Substitutions in an antibody Fv designed against an acylphosphatase

The target is an acylphosphatase, or one domain of it, from the PVC group of bacteria. Its site spans the end of a helix, the neighbouring strands and nearby loops.

Target sequence: MEQREIFFSGMVQGVGFRYTTQRIAARYQVTGYVENLPDGRVHLVVEGDPQEIDRFVSEIYQHLGGFIRSADVNRGPATQKFQRFSIRYGGT

Starting Fv: VH: EVQLLESGGGLVQPGGSLRLSCAASGFTFSDDYMSWVRQAPGKGLEWVSSITNDGSNPYYADSVKGRFTISRDNSKNTLYLQMNSLRAEDTAVYYCAREGLSGDLPWIAGDVWGQGTTVTVSS VL: QAVLTQPASLSASPGASASLTCTLRSGSSLRIKFIYWYQQKPGSPPQYLLRYLSDSYKQQGSGVPSRFSGSKDASANAGILLISGLQSEDEADYYCMIFQSNSGVFGGGTKLTVL

Folding the sequences together gives this model.
């Protein structure tokens, strides 16, 4: 079980990025959240088996990769504190 | 025809200031991010700054943070770079380049470049 | 603090292939980063060639011949620009670039000579 934290840069807000990510996540054994950041990035925190996360992220690129300028990734052990994958709204 | 044309380069003393302009034509300027990239004589490319399509988020190389300010005026189809506290190492050709979702294309960085404008910082 | 390292020069014969490498020398992986490639001829601005994430997701620049292609060597944490069927007009400087933390990072460039 792994946690990945991914910061997407580009034209990633206002294009349905979070909604699309949540719909994709429903097809994978992953938990976590996706949110917009005030600096214009999209922040993704995802937990699951590393290969499952790889497939999830690959599908994000297949649908949304045209909007992505770049991505920064941090990896760590899963916290196992998420019950589902959700969208977070607002800067909390 | 998509075009970018830089201007405002010149000779300036260390500590001086210059403002570069980049006039854009042939595309919807307000749809795209814009960048400044520089090249010192005989050297490689160095990214300087980028700005979002609406101007709300500027990004800077560490070497220019606090001295350079990128901006844009979408009503005039013009990108700017205000350069303050200039140093000898800022001597370069400065290119403007577009990035982002130009037309129907996926994200690209530097699909169109200007010819460049030369900045020389010398006493 | 990302550093992209490219060999300073490379030579190849007309009709052969050239493989230009671009190694990321930080704690970061190229795995989910797009790597951008540019060609620059003397006295001219750079020209965009392509960006590469994976074989499943890559994008060629407009008008760039299919003999230019991108790949990655995951074990070396490196991007690769492959130029097949080398022509004399391919003699140029070649740069790679990534974005890290919203900042652009260029490699030092490779001078390709076609002999």
């Amino acid at each position: 079980m792994e946690q990945r934290e991914i910061f997407f840069s580009g034209m990633v807000q206002g294009v349905g990025f979070r909604y699309t990510t949540q719909r994709i996540a429903a097809r994978y054994q992953v938990t976590g959240y996706v949110e917009n950041l005030p600096d214009g990035r999209v922040h993704l925190v995802v937990e699951g088996d590393p290969q499952e996360i790889d497939r999830f992220v690959s599908e994000i690129y297949q649908h949304l990769g045209g909007f992505i300028r770049s991505a920064d990734v941090n990896r760590g052990p899963a916290t196992q504190k998420f019950q589902r994958f959700s969208i977070r709204y607002g800067g909390t | 025809e998509v075009q970018l044309l830089e201007s405002g380069g010149g000779l300036v003393q260390p500590g001086g200031s210059l403002r570069l302009s980049c006039a854009a034509s042939g595309f919807t300027f307000s749809d795209d991010y814009m960048s400044w990239v520089r090249q010192a004589p005989g050297k490689g490319l160095e990214w300087v700054s980028s700005i979002t399509n609406d101007g709300s988020n500027p990004y800077y190389a560490d070497s220019v943070k606090g001295r350079f300010t990128i901006s844009r005026d979408n009503s005039k189809n013009t990108l700017y770079l205000q350069m303050n506290s200039l140093r000898a190492e800022d001597t370069a050709v400065y290119y403007c380049a577009r990035e982002g979702l130009s037309g129907d294309l996926p994200w690209i960085a530097g699909d169109v470049w200007g010819q460049g404008t030369t900045v020389t910082v010398s006493s | 603090q990302a550093v992209l390292t490219q060999p300073a020069s490379l030579s190849a014969s007309p009709g052969a292939s050239a493989s230009l490498t671009c190694t990321l020398r930080s704690g970061s992986s190229l795995r989910i980063k797009f790597i951008y490639w540019y060609q620059q001829k003397p006295g001219s601005p750079p020209q965009y060639l392509l960006r590469y994430l994976s074989d499943s997701y890559k994008q060629q620049g407009s008008g760039v011949p299919s003999r230019f292609s991108g790949s990655k060597d995951a074990s070396a944490n490196a991007g690769i620009l492959l130029i097949s069927g080398l022509q004399s007009e391919d003699e140029a400087d070649y740069y790679c670039m990534i974005f890290q933390s919203n900042s652009g990072v260029f490699g030092g460039g490779t001078k390709l000579t076609v002999l």

All structures and binding effects here are computed, and none is measured. Binder residues carry H: or L: for the heavy or light chain, target residues have no prefix, and numbering is sequential along each chain. Each design is made from the current lead, initially the starting Fv.

The first design puts isoleucine in place of H:Glu99, and predicted affinity falls far below that of the current lead. This CDR-H3 glutamate forms a salt bridge with target Arg69, and the variant has no reliably modelled binding mode. Isoleucine probably leaves the arginine's charge uncompensated.

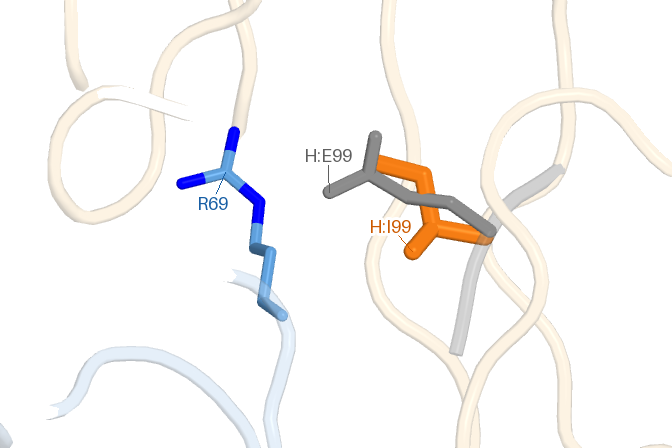
Isoleucine (orange) in place of H:Glu99 (gray), overlaid on the earlier pose, with target Arg69 in blue. Here and below, any dashes link polar atoms that lie close in one sampled model; the text follows the consensus of the predictions, so the two can differ.

With proline in place of H:Trp107, the modelled complex appears far less stable. The tryptophan lies against Gly10, Met11, Ile68 and Arg69, and its backbone hydrogen-bonds to that of Gly66. The variant cannot be placed with confidence. Proline has neither the broad ring nor an amide hydrogen, and may also distort CDR-H3.

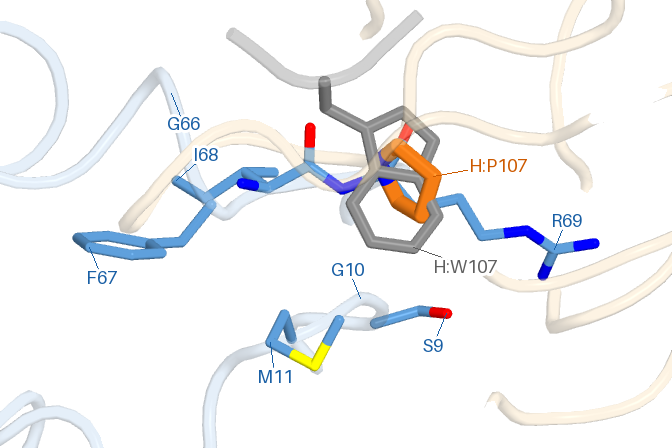
Proline in place of H:Trp107, overlaid on the earlier pose near target Gly10, Met11, Gly66, Ile68 and Arg69.

The design with isoleucine in place of H:Ser50 is expected to bind much more weakly. This CDR-H2 serine hydrogen-bonds to Arg69, and no dependable pose emerges once it is replaced. A branched hydrocarbon cannot make that bond and may crowd the arginine.

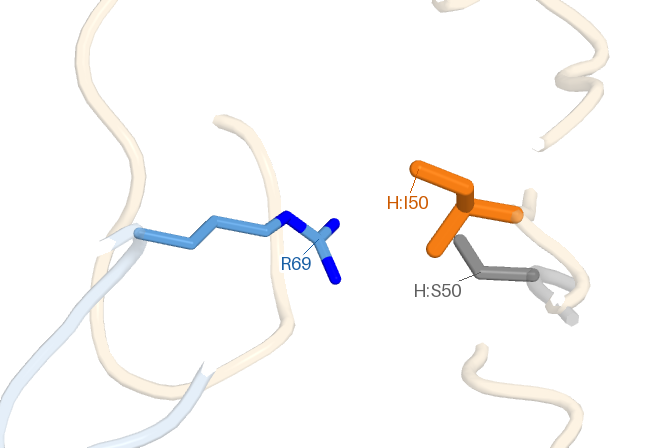
Isoleucine in place of H:Ser50, with target Arg69.

Tyrosine in place of H:Leu101 and glutamine in place of H:Trp107 are together predicted to make the binder far worse at holding the target. The leucine rests on Met11 and Phe67, adjoining the surface that the tryptophan covers. The variant's placement is uncertain. Both substitutions add polarity to this patch, but their effects cannot be separated.

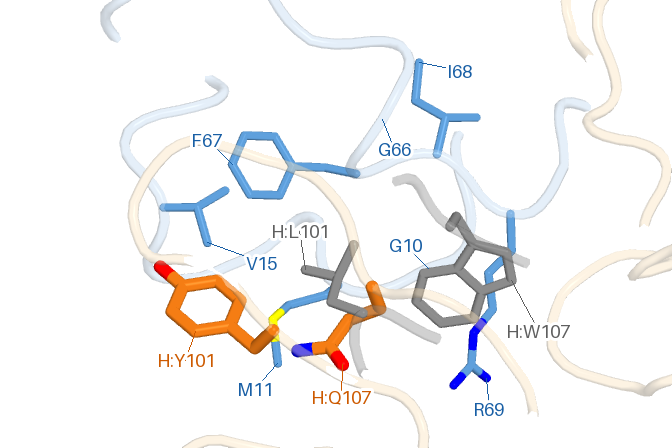
Tyrosine in place of H:Leu101 and glutamine in place of H:Trp107, near target Met11, Phe67 and Arg69.

Asparagine in place of H:Pro106 raises predicted affinity greatly. Either residue only grazes Gly66, so direct contacts do not explain the gain. Elsewhere, L:Phe99 gains a backbone hydrogen bond to Ser70, L:Asn102 trades its bond to Ser9 for contact with Arg41, and H:Tyr33 leaves Arg69. Removing the proline ring may let CDR-H3 settle better. This design becomes the current lead.

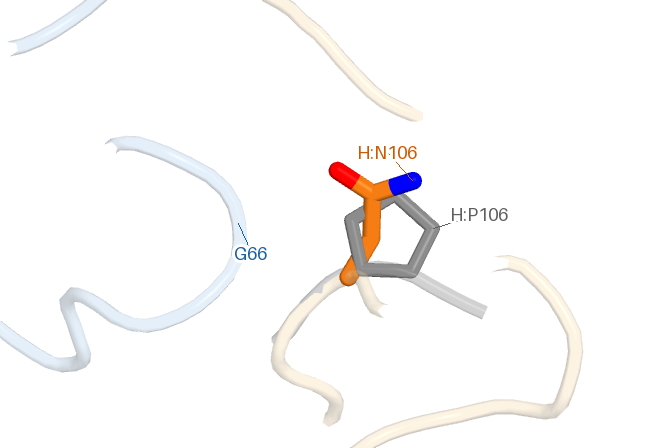
Asparagine in place of H:Pro106, with target Gly66.

Carrying serine in place of L:Asn102, the computed complex looks less stable than the current lead. The backbone bond from this CDR-L3 position to Arg69 survives, but contact with Arg41 goes, presumably because serine is too short. Nearby bonds from L:Phe99 to Ser70 and from L:Ser101 to Asp72 also go, and new heavy-chain contacts with Arg69 and Asp39 seem not to compensate.

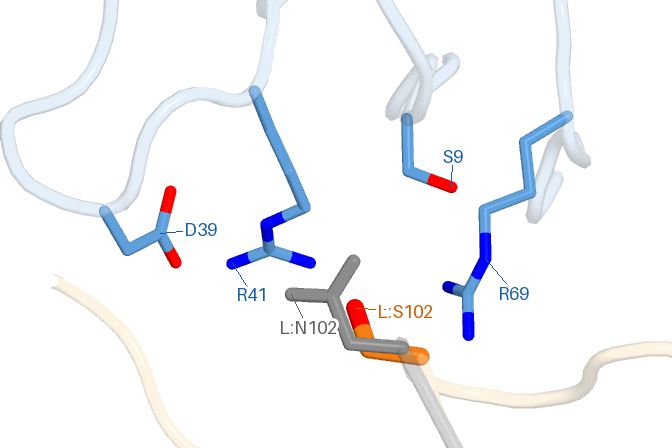
Serine in place of L:Asn102, with target Ser9, Asp39, Arg41 and Arg69.

Tryptophan in place of L:Tyr36 is expected to give much weaker binding. The tyrosine hydrogen-bonds to the Arg69 backbone, whereas tryptophan hardly meets that residue. Framework residue L:Arg51 also loses its bonds to the Gly65 and Ile68 backbone, suggesting that the larger ring disturbs its neighbours besides lacking the hydroxyl.

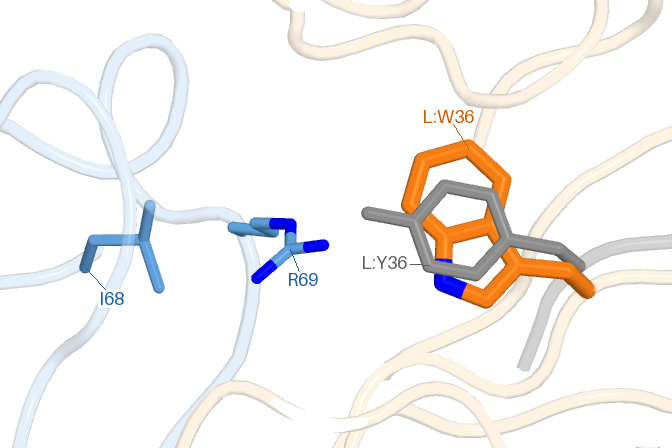
Tryptophan in place of L:Tyr36, with target Ile68 and Arg69.

According to the prediction, glycine in place of H:Leu105 with serine in place of L:Arg31 makes the binder better at holding the target. The heavy-chain position only brushes Gly66 and Phe67, before and after. L:Arg31 has a salt bridge with Asp54 but sits near the like charges of Arg4 and Arg75, while serine merely skims Arg75. Relief of repulsion may outweigh the lost bridge, or glycine may ease the loop. Both substitutions are carried forward.

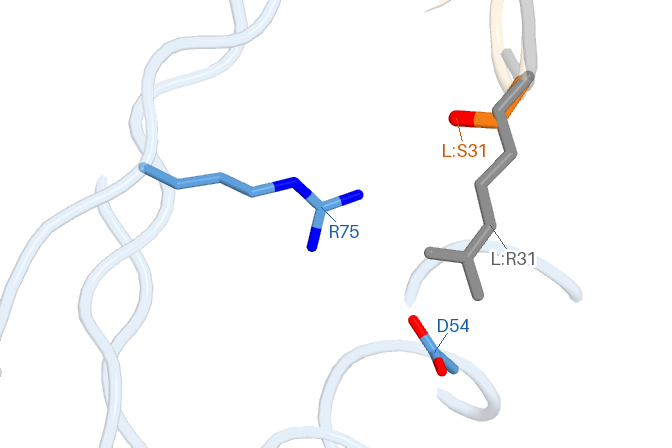
Serine in place of L:Arg31, with target Asp54 and Arg75.

The next design has lysine in place of H:Asn57 and phenylalanine in place of H:Leu101; predicted affinity decreases. Lysine keeps contact with Asp39 and adds Gly40, and phenylalanine keeps Met11 and Phe67 and adds Gly66. Although L:Phe99 stops lying against Ser70, the contacts give no clear cause. Touching more of the target need not mean fitting it better.

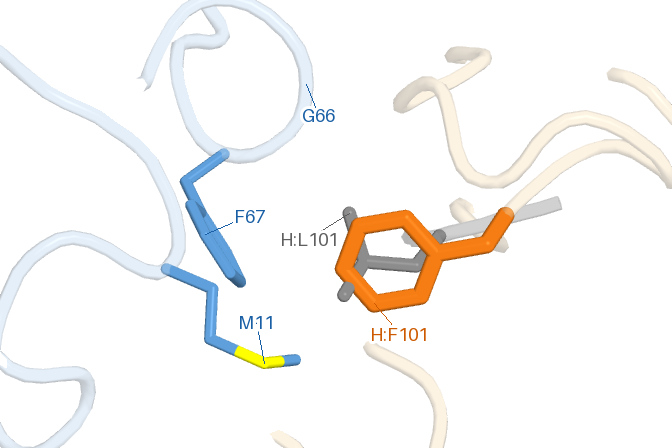
Phenylalanine in place of H:Leu101, with target Met11, Gly66 and Phe67.

With arginine in place of L:Phe99, the modelled complex appears much less stable. Arginine still lies along Arg69 and Ser70, but loses the backbone bond to Ser70 and brings a positive charge close to Arg69. Repulsion is a likely cause, and may also explain why L:Tyr36 loses its bond to Arg69 and L:Arg51 its bond to Gly65.

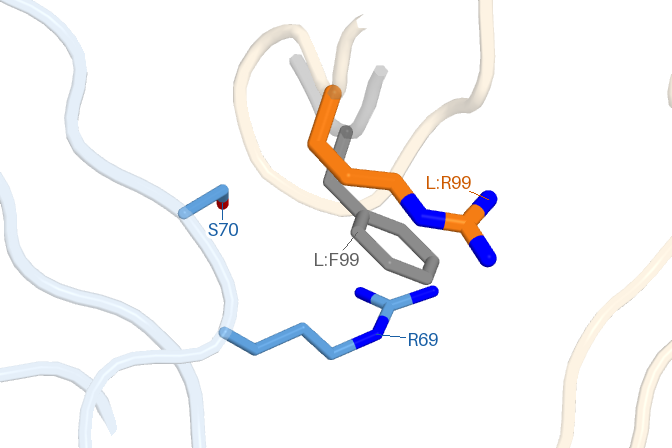
Arginine in place of L:Phe99, with target Arg69 and Ser70.

A design with phenylalanine in place of H:Trp107 and asparagine in place of L:Tyr57 is expected to bind more weakly. Phenylalanine retains Met11, Arg69 and the backbone bond to Gly66, but gives up Gly10. In CDR-L2, the tyrosine's contacts with Gly65 and Gly66 give way to a hydrogen bond from asparagine to the Tyr61 backbone. The smaller ring seems to do part of the tryptophan's job, though either substitution could account for the decline.

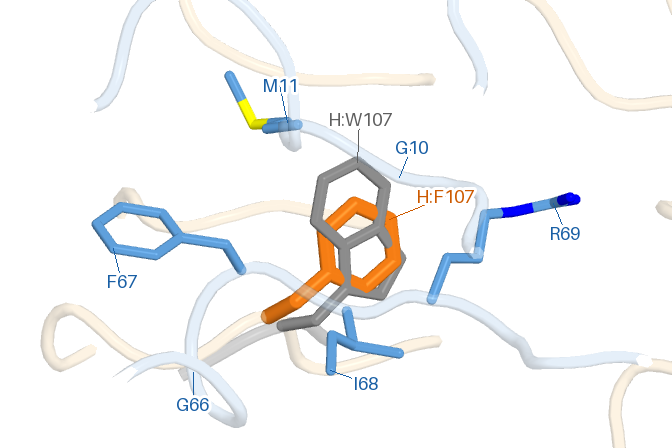
Phenylalanine in place of H:Trp107, near target Gly10, Met11, Gly66 and Arg69.

Asparagine in place of H:Asp31 together with tryptophan in place of L:Tyr36 leaves a far poorer predicted hold on the target. The heavy-chain position stays at the fringe of Met11, while the light-chain substitution again removes the bond to the Arg69 backbone. Since tryptophan alone costs so much in the earlier design, it is the likelier cause.

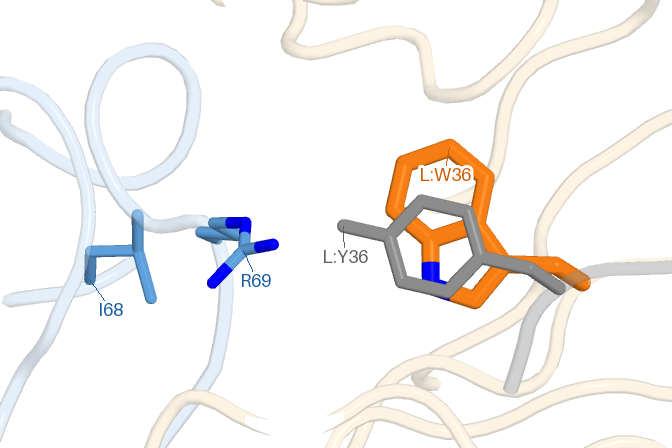
Tryptophan in place of L:Tyr36, beside target Ile68 and Arg69.

With phenylalanine in place of H:Leu101 and valine in place of L:Lys33, computed affinity drops sharply. Phenylalanine covers Met11 and Phe67 as leucine does. The lysine makes a salt bridge with Asp72 and a hydrogen bond to the Ala71 backbone; valine makes neither, and adjacent L:Ile32 loses its packing against Tyr61 and Ala71. This points toward the lysine, although no design tests it alone.

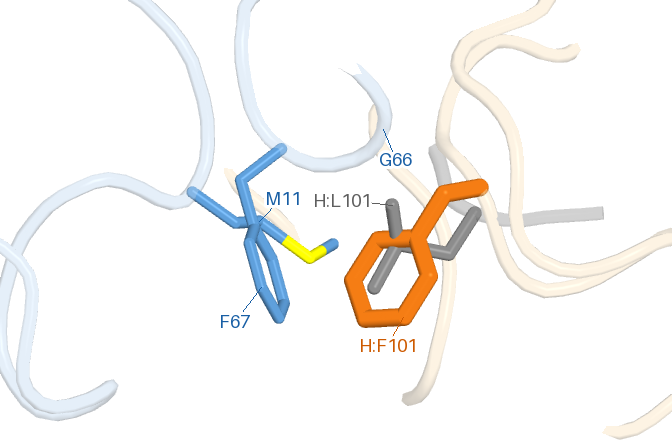
Phenylalanine in place of H:Leu101, beside target Met11, Gly66 and Phe67.

Carrying glutamate in place of L:Phe34 and glutamine in place of L:Phe99, the complex is predicted to be far less stable. The L:Phe34 ring sits against Tyr61 and Ile68, and the L:Phe99 ring against Arg69 and Ser70. Neither polar replacement keeps a consistent contact, the Fv shifts, and H:Ser50 loses Arg69. The rings probably help seat the whole binder.

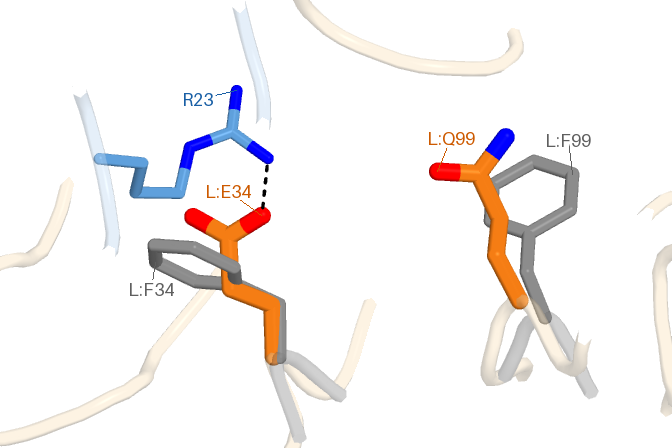
Glutamate in place of L:Phe34 and glutamine in place of L:Phe99, with the earlier binder overlaid on the new pose and target Arg23 drawn.

Leucine in place of H:Trp107 plus glutamine in place of L:Phe99 is expected to weaken binding greatly. Both original rings lie against Arg69, and without them no trustworthy pose is found. Loss of aromatic surface around the arginine is a plausible reason, with each substitution's share unknown.

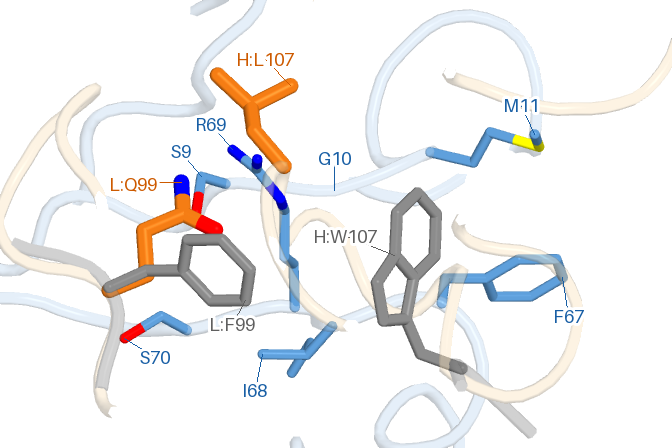
Leucine in place of H:Trp107 and glutamine in place of L:Phe99, overlaid on the earlier pose near target Gly10, Met11, Arg69 and Ser70.

In the prediction, methionine in place of L:Phe99 makes the binder worse at holding the target. Methionine preserves packing with Arg69 and Ser70, but the backbone bond to Ser70 disappears and L:Asn102 leaves Arg41. The penalty is smaller than with arginine, which suggests that a neutral, flexible chain partly stands in for the flat ring.

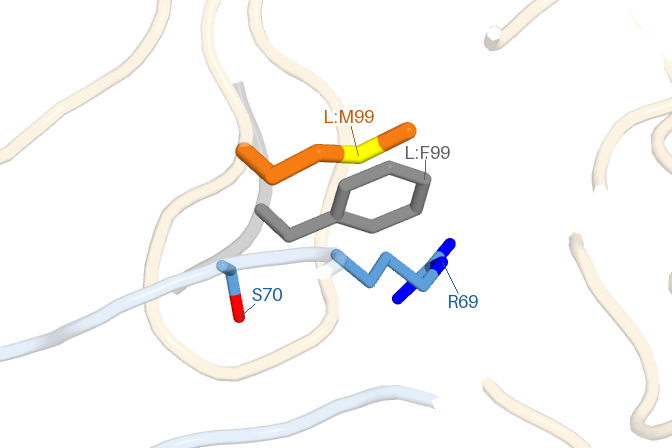
Methionine in place of L:Phe99, with target Arg69 and Ser70.

With alanine in place of L:Ile32, predicted affinity roughly matches the current lead. Isoleucine touches Ile6, Tyr61, Ala71 and Val73 and makes a backbone bond to Tyr61. Alanine keeps only Val73, while L:Asn102 regains its bond to Ser9. Either the lost contacts contribute little or that bond offsets them. The current lead keeps isoleucine.

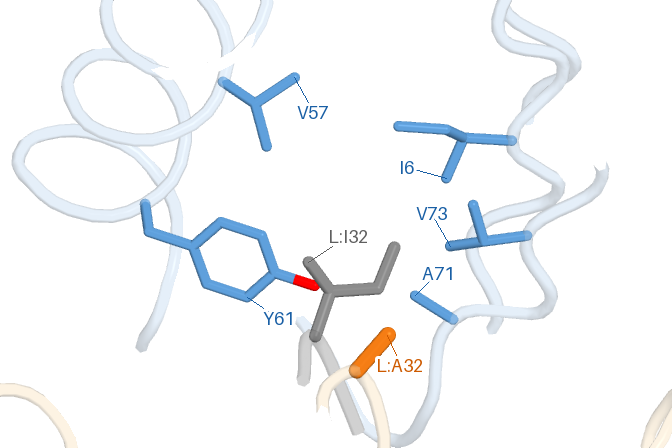
Alanine in place of L:Ile32, near target Ile6, Tyr61, Ala71 and Val73.

Carrying valine in place of L:Tyr57, the modelled complex appears more stable. Tyrosine rests on Gly65 and hydrogen-bonds to the Gly66 backbone, whereas valine sits against Tyr61 and Gln62, a turn earlier on the helix. A compact nonpolar group may fit that surface better. Elsewhere, H:Asn57 gains a bond to the Asp39 backbone, while L:Ser101 loses a bond to Asp72 and L:Asn102 leaves Arg41. The substitution is kept.

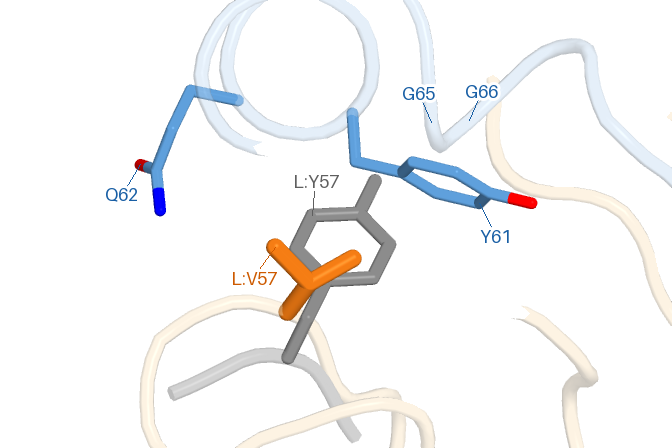
Valine in place of L:Tyr57, with target Tyr61, Gln62, Gly65 and Gly66.

That design ranks highest in the series, with a confidently modelled interface and predicted binding far stronger than the start. It carries glycine in place of H:Leu105, asparagine in place of H:Pro106, serine in place of L:Arg31 and valine in place of L:Tyr57.

Final Fv: VH: EVQLLESGGGLVQPGGSLRLSCAASGFTFSDDYMSWVRQAPGKGLEWVSSITNDGSNPYYADSVKGRFTISRDNSKNTLYLQMNSLRAEDTAVYYCAREGLSGDGNWIAGDVWGQGTTVTVSS VL: QAVLTQPASLSASPGASASLTCTLRSGSSLSIKFIYWYQQKPGSPPQYLLRYLSDSVKQQGSGVPSRFSGSKDASANAGILLISGLQSEDEADYYCMIFQSNSGVFGGGTKLTVL

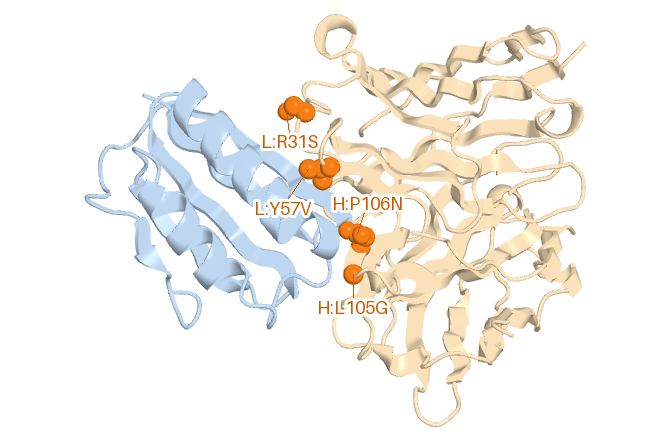
The final complex, with the target pale blue, the binder pale orange and the side chains that differ from the start as orange spheres.

The predictions favor a binder organised around target Arg69: a carboxylate at H:Glu99 to pair with its charge, a small hydrogen-bonding side chain at H:Ser50, a hydroxyl at L:Tyr36 for its backbone, and aromatic rings at H:Trp107 and L:Phe99 to lie against it. They also prefer L:Asn102 to serine. Evidence from paired substitutions, which is less certain, supports L:Lys33 opposite Asp72, L:Phe34 against Tyr61 and Ile68, and H:Leu101 on Met11 and Phe67.

Around that core, they favor asparagine over proline at H:106, a compact nonpolar residue at L:57 against the helix and, as a pair, glycine at H:105 with neutral serine at L:31. Alanine is tolerated at L:32. The things to avoid are positive charge beside the target's arginines, nonpolar or oversized replacements for the polar partners of Arg69, and loss of the rings around it.